# Fitting a nanobody to an acidic site on a JmjC protein

The site on this JmjC domain-containing protein from Streptomyces noursei posed a problem of buried polarity. It was rich in carboxylates and offered exposed backbone, with small nonpolar patches in between. A binder covering such a surface has to displace water and replace the hydrogen bonds that the water supplied.

Target sequence: MTLIDGVDFQRVSADDAAVALPRTRSYENLHVHVDWIRLASRSLEVALGRRVTCAAYASQAGDTSLGRHDDDWDGIIVQLEGAKRWRVWTAPEGGPTEIVTRVGDVLVLTRGVPHDVDTPGRSLHLAFAVTHQPRPVEPPLTRM

Starting nanobody (VHH): EVQLVESGGGLVQAGGSLRLSCVASGITGGLKYMAWYRQPPGNERDWVATIRGGRTSHADSVKGRFTVSRDNAKNTLYLQMNSLEPEDTATYYCWDFRRSIWGQGTLVTVSS

Here is the predicted structure of the unmutated complex.
Amino acid sequence: MTLIDGVDFQRVSADDAAVALPRTRSYENLHVHVDWIRLASRSLEVALGRRVTCAAYASQAGDTSLGRHDDDWDGIIVQLEGAKRWRVWTAPEGGPTEIVTRVGDVLVLTRGVPHDVDTPGRSLHLAFAVTHQPRPVEPPLTRM
Amino acid sequence: EVQLVESGGGLVQAGGSLRLSCVASGITGGLKYMAWYRQPPGNERDWVATIRGGRTSHADSVKGRFTVSRDNAKNTLYLQMNSLEPEDTATYYCWDFRRSIWGQGTLVTVSS
């Protein structure tokens, strides 16, 4: 059970919950499923001019790592519980910069920047994905 | 019952290309959260690439050479592999994150 502000991510994300790594679950499309995340995502879309989605990642200690990799989106990482240790390569041949995100920290990883992550203890973070798609031009979604 | 079946593996010379396919059956809701892994002979299974709702991630070792994609109309996940190297020799598996199931694997052998 993962609760933030009284919202159970597992319950609201049922069809979009996944096992990302052996000890890490992802809760996808929170910008659809959680009202305050929807509002935050729309605010980012207005500010950036690009479509924004959001997922949560809940990890137990000692999970495996994907290794050094990059993503095809710009990520805005918000640490909600616990901590994660990131390695970020800003130069092709240099060693990584190590960054520990603690509760309340925000880390921005731009598209194509290689990175890796360790999960030394329990951790919960949001990842807002700023995609290449333009901001939706339609009015905000109506409640169905 | 959900099943994943990989195909497209084979023997190829270094510098060559292959496209792997992973066909999913018994699936509702499409192929949203999928990955490719590979297991080199005598080694652990390694992550290769992930696709999540149209967003992709690739391991550094395959960056610029491999591309993950999908065709939802055909319920098929693809891995386009270019500029193959002998170190890419492995059994390649597709993985469905939502359902936690593996395919049977397809062998890729890259000769010098």

Residues are numbered sequentially along each chain, not by an antibody scheme. Every structure and binding outcome described here was computed, and none was measured.

In the starting model, the nanobody's CDR2 ran alongside target Asp70 to Asp72, pairing backbone with backbone. CDR1 reached target Asp16, CDR3 lay against target Val19 and Ala20, and framework residues met the stretch from target Leu66 to Asp70. A script chose the substitutions, and each candidate was compared with the reference, the best design up to that point.

## The CDR2 backbone and the CDR3 flank

The first candidate, with isoleucine in place of Thr56 and aspartate in place of His58, was a far poorer predicted binder and was set aside. These CDR2 residues had formed backbone hydrogen bonds with target Asp72 and Asp70, respectively, but the candidate could not be placed reliably. Isoleucine lacks threonine's hydroxyl, and aspartate would bring negative charge toward Asp70, so either could have been responsible.

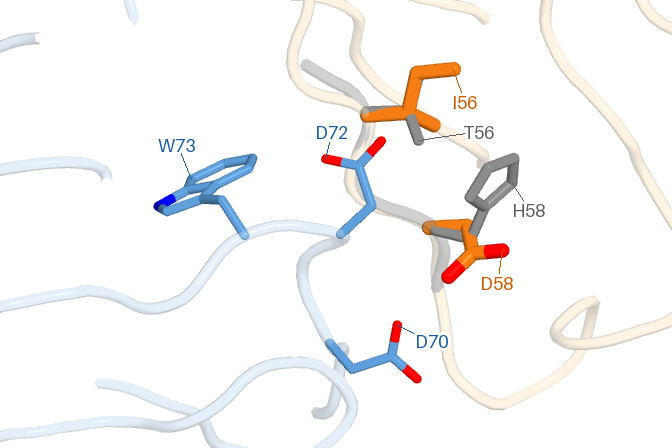
Isoleucine at 56 and aspartate at 58, overlaid on the earlier pose near Asp70, Asp72 and Trp73, with old side chains gray, new ones orange and target residues blue. In every panel, a dashed line is a polar contact in that particular model; the discussion ignores those that don't recur across predictions.

Arginine in place of Ser100, in CDR3, was predicted to improve binding and entered the reference. Serine had only grazed target Val19, whereas arginine rested against it. The added contact, or the added positive charge on a generally acidic site, apparently outweighed the proximity of target Arg25.

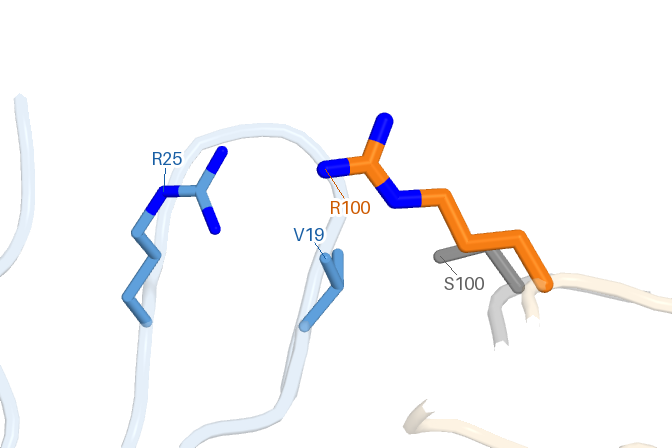
Arginine in place of Ser100, with target Val19 and Arg25.

## Around target Asp15 and Asp16

Phenylalanine in place of Lys32, in CDR1, was far inferior by the score and was dropped. The lysine had made a salt bridge with target Asp16. The ring found no lasting partner, and the binder's neighboring Tyr33 lost its hydrogen bond to Asp16. A neutral hydrocarbon probably suited these acidic surroundings poorly.

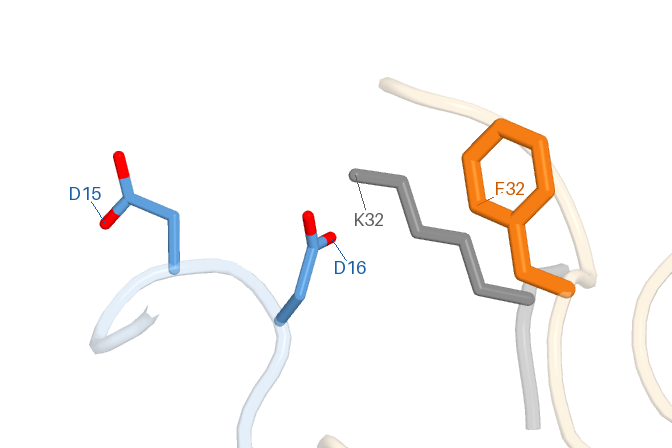
Phenylalanine in place of Lys32, with target Asp15 and Asp16.

With glutamate in place of Arg98, in CDR3, binding was predicted to be severely impaired, and the reference stood. Arginine had lain against target Asp15 and hydrogen-bonded to its backbone. The candidate had no dependable pose, plausibly because the new carboxylate was repelled by target Asp15 and Asp16.

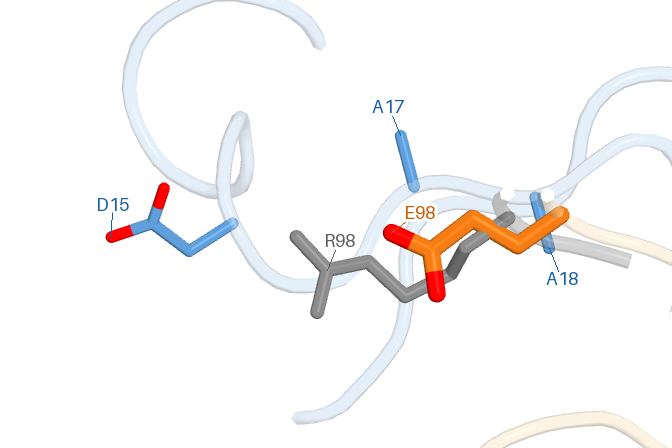
Glutamate in place of Arg98, with target Asp15, Ala17 and Ala18.

## CDR2 at target Glu28 and Asp71

Tyrosine in place of Arg52 made a much poorer predicted binder, which was not kept. The arginine had formed a salt bridge with target Glu28 and a hydrogen bond with target Ser26. Tyrosine can donate a hydrogen bond but cannot balance a charge, which may be why no convincing complex emerged.

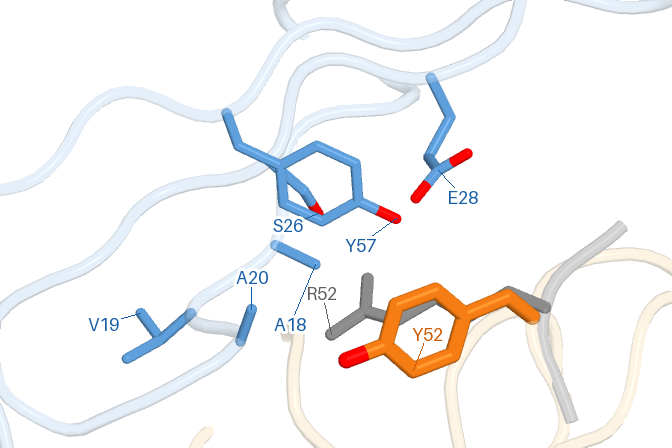
Tyrosine in place of Arg52, with target residues including Ser26, Glu28 and Tyr57.

Threonine in place of Ser57 was predicted to impair binding greatly, so serine stayed. Its hydroxyl had hydrogen-bonded to target Asp71. Threonine retains a hydroxyl and adds only a methyl group, yet the pose became uncertain. I took this to mean that the position had little room for a branched side chain.

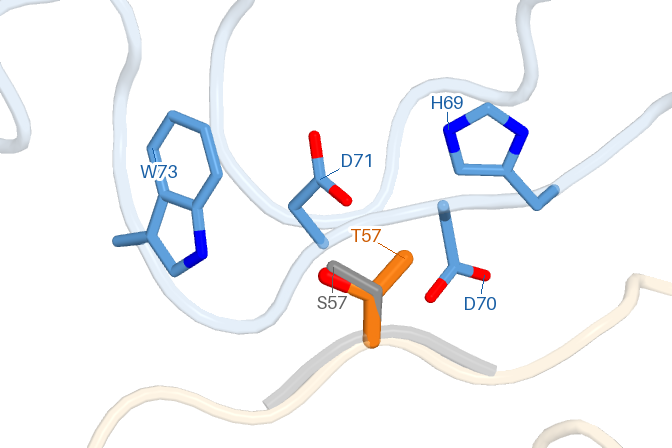
Threonine in place of Ser57, overlaid on the earlier pose near target His69, Asp70, Asp71 and Trp73.

A candidate combining threonine in place of Arg52 with glutamine in place of Ser57 was far inferior by the score and was discarded. It gave up the charge facing target Glu28 and the small hydroxyl facing target Asp71, and had no trustworthy pose. Both positions had proved sensitive alone, so the blame could not be divided.

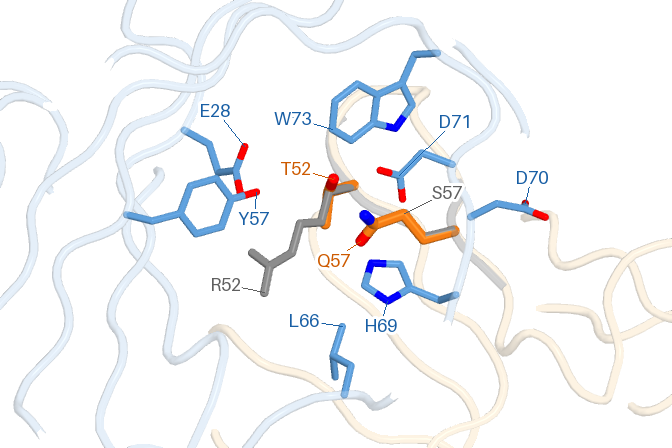
Threonine at 52 and glutamine at 57, overlaid on the earlier pose near target Glu28, Tyr57 and Asp71.

## The CDR2 turn and CDR3

Valine in place of Gly54, together with tyrosine in place of Phe97, gave a better predicted binder, and both were carried forward. Glycine had made no persistent contact, while valine settled against target Thr131 and Gln133. In CDR3, the ring's contact shifted from target Ala20 to Val19. The new surface covered by valine was an attractive explanation, although the pairing left its share unknown.

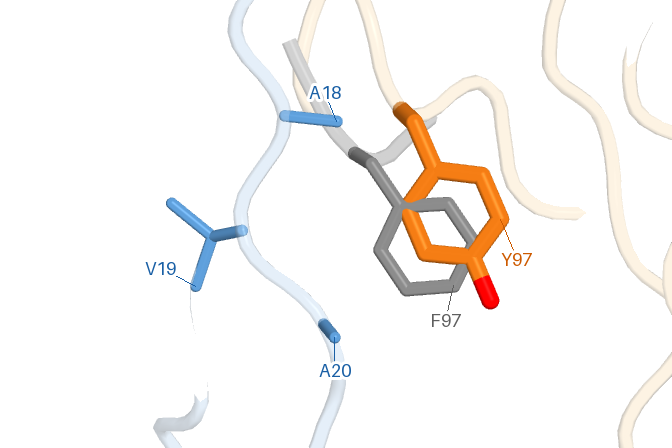
Tyrosine in place of Phe97, with target Ala18, Val19 and Ala20.

Phenylalanine in place of Val54 and leucine in place of Arg98 were together predicted to impair binding, and neither was retained. The ring kept valine's partners and also reached target Arg51. Leucine met target Ala18, where arginine had only brushed target Asp15, and the binder's Thr56 drew against target Asp72. However, binder Lys32 lost its salt bridge to target Asp16, and binder Tyr33 its packing there. The added nonpolar contact seemingly brought no net benefit.

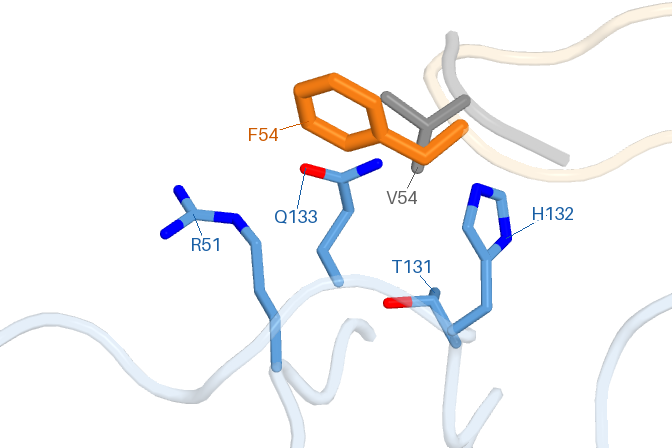
Phenylalanine in place of Val54, with target Arg51, Thr131, His132 and Gln133.

## Facing target Asp70 and Asp16

Arginine in place of His58 was far superior by the score and became part of the reference. Histidine had held target Asp70 through backbone pairing alone. Arginine preserved that pairing, lay along the aspartate, and added a salt bridge and a further hydrogen bond to its backbone. A long, reliably charged donor appeared well matched to this carboxylate, and here the gain belonged to a single substitution.

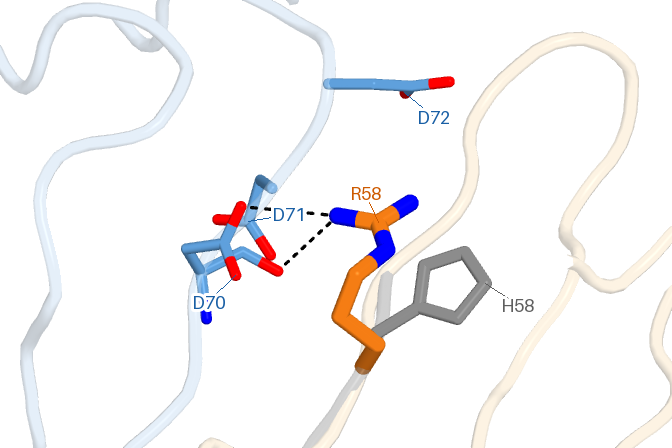
Arginine in place of His58, with target Asp70, Asp71 and Asp72.

Arginine in place of Lys32 left predicted binding essentially unchanged, and lysine was retained. The salt bridge to target Asp16 gave way to a glancing contact with target Asn29, while binder Tyr97 and Arg100 lost their packing against target Ala20 and Val19. The bridge itself therefore seemed dispensable. Set beside the phenylalanine result, this suggested that a flexible, positive side chain mattered more than its exact partner.

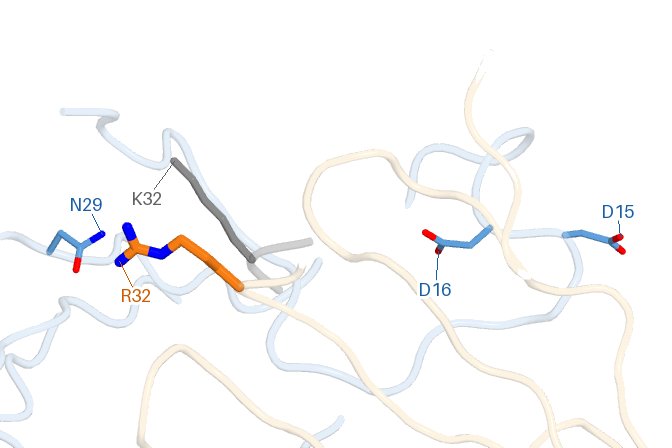
Arginine in place of Lys32, with target Asp15, Asp16 and Asn29.

## The length of CDR2 and the CDR3 face

Lysine in place of Val54 produced a far poorer predicted binder, so valine remained. Lysine still touched target Gln133 but no longer covered target Thr131. Its charge may also have been unwelcome near target Arg51. However acidic the site was overall, this corner seemed to prefer a compact, uncharged group.

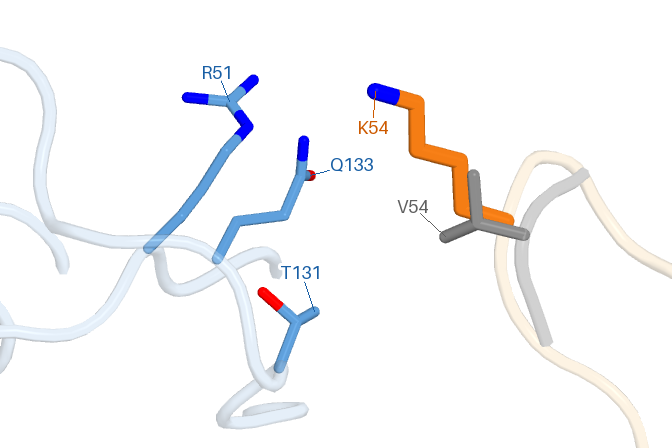
Lysine in place of Val54, with target Arg51, Thr131 and Gln133.

Lysine in place of Arg52, paired with tyrosine in place of Ser57, was predicted to impair binding heavily and was rejected. Lysine maintained the salt bridge with target Glu28. The tyrosine spread over target Leu66, His69 and Asp71 but lacked serine's hydrogen bond to Asp71, and binder Arg58 lost its additional hydrogen bond to the backbone of target Asp70. Crowding at position 57 would fit the earlier results, though the lysine could have contributed.

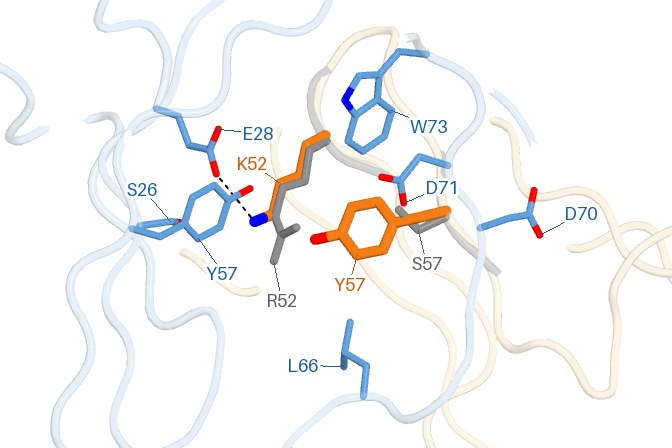
Lysine at 52 and tyrosine at 57, with target residues including Glu28, Leu66 and Asp71.

The candidate with serine in place of Arg55 and tyrosine in place of Arg98 was superior by the score and became the reference. Serine stayed against target Trp73 but gave up arginine's salt bridge to target Glu28 and its contact with target Ala129. Tyrosine left target Asp15, with which Arg98 had been salt-bridged, to hydrogen-bond with target Asp16 and lie across Asp16, Ala17, Ala18 and Glu28.

The neighbors adjusted too. Binder Lys32 and Tyr33 released target Asp16, Tyr33 met target Ala18, and binder Arg52 nestled against target Glu28 and hydrogen-bonded to the target's Tyr57. A ring tipped with a hydroxyl plausibly served both the alanines and the carboxylate, as neither glutamate nor leucine could, but the two substitutions were not tested separately.

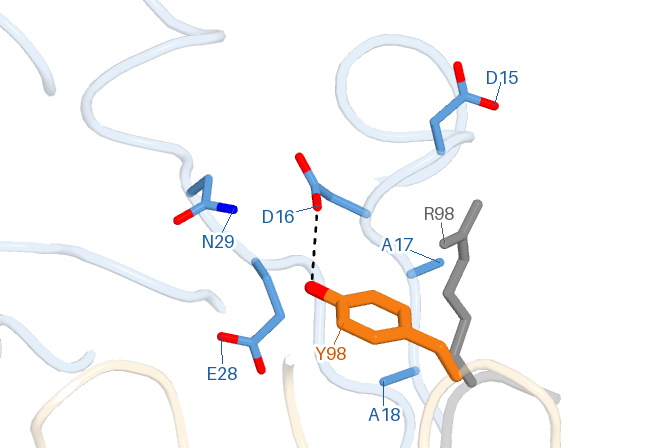
Tyrosine in place of Arg98, with target Asp15 through Ala18, Glu28 and Asn29.

Asparagine in place of Thr56 with phenylalanine in place of Tyr97 yielded a poorer predicted binder, and the reference held. Asparagine reproduced threonine's hydrogen bonds to target Asp72 and added some packing, while either ring rested on target Ala20. The only visible loss was binder Arg58's additional hydrogen bond to the backbone of target Asp70, so the contacts explained little of the decline.

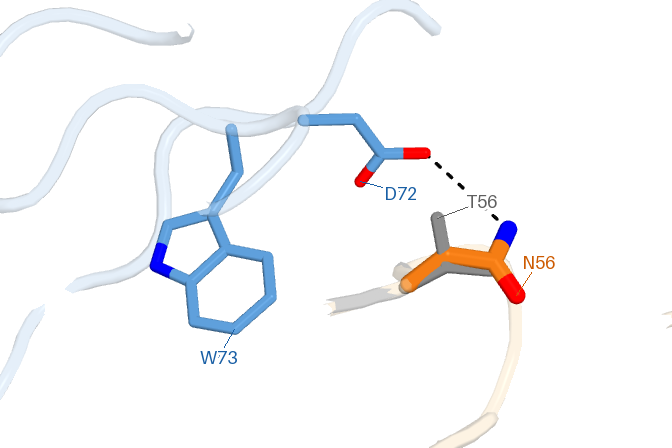
Asparagine in place of Thr56, with target Asp72 and Trp73.

Aspartate in place of Ser57 and isoleucine in place of Tyr97 made a candidate far inferior by the score, and it was not adopted. No reliable pose was found. Aspartate would set like charge against target Asp71, where serine had hydrogen-bonded, and isoleucine removed the ring that had covered target Ala20. Repulsion seemed likely, but was not isolated.

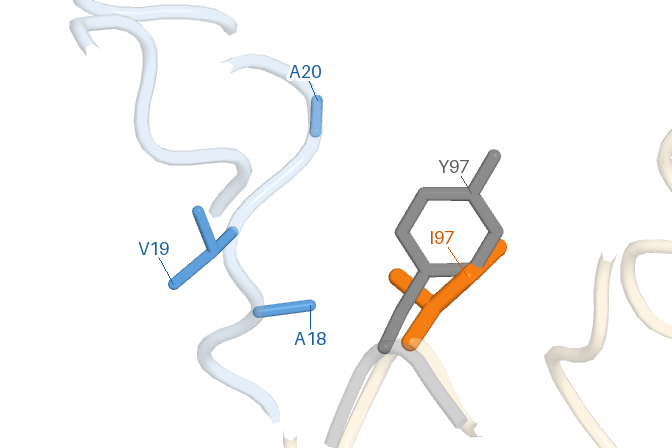
Isoleucine in place of Tyr97, overlaid on the earlier pose near target Ala18, Val19 and Ala20.

## What the site asks of a binder

The best design carried Val54, Ser55, Arg58, Tyr97, Tyr98 and Arg100. It was a far better predicted binder than the starting nanobody, and its interface was modelled with confidence.

Final sequence: EVQLVESGGGLVQAGGSLRLSCVASGITGGLKYMAWYRQPPGNERDWVATIRGVSTSRADSVKGRFTVSRDNAKNTLYLQMNSLEPEDTATYYCWDYYRRIWGQGTLVTVSS

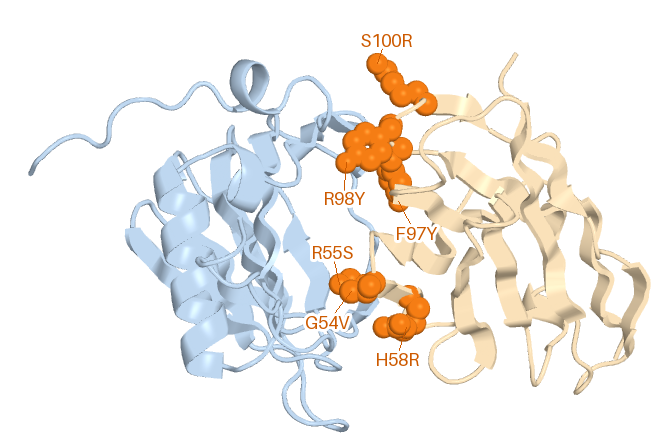
The final complex, with the target pale blue, the binder pale orange and side chains that differ from the start as orange spheres.

The predictions favored a CDR2 paired with the backbone of target Asp70 to Asp72, bearing threonine at 56, a small serine at 57 and arginine at 58. They also favored arginine at 52 for target Glu28, a compact nonpolar residue at 54, a positive residue at 32 and arginine at 100 against target Val19. Serine at 55 and tyrosines at 97 and 98 were favored too, though only on the evidence of paired substitutions. Framework Trp47, Asp60 and Lys63, never varied, supported the modelled interface at target Leu66 and His69, Arg68, and Asp70, respectively.

The predictions argued against acidic side chains facing the target's carboxylates, anything larger than serine at 57, lysine at 54, and aromatic rings at 32 or 52. Positive charge was no universal remedy, since its predicted value depended on the position and on what the side chain could reach.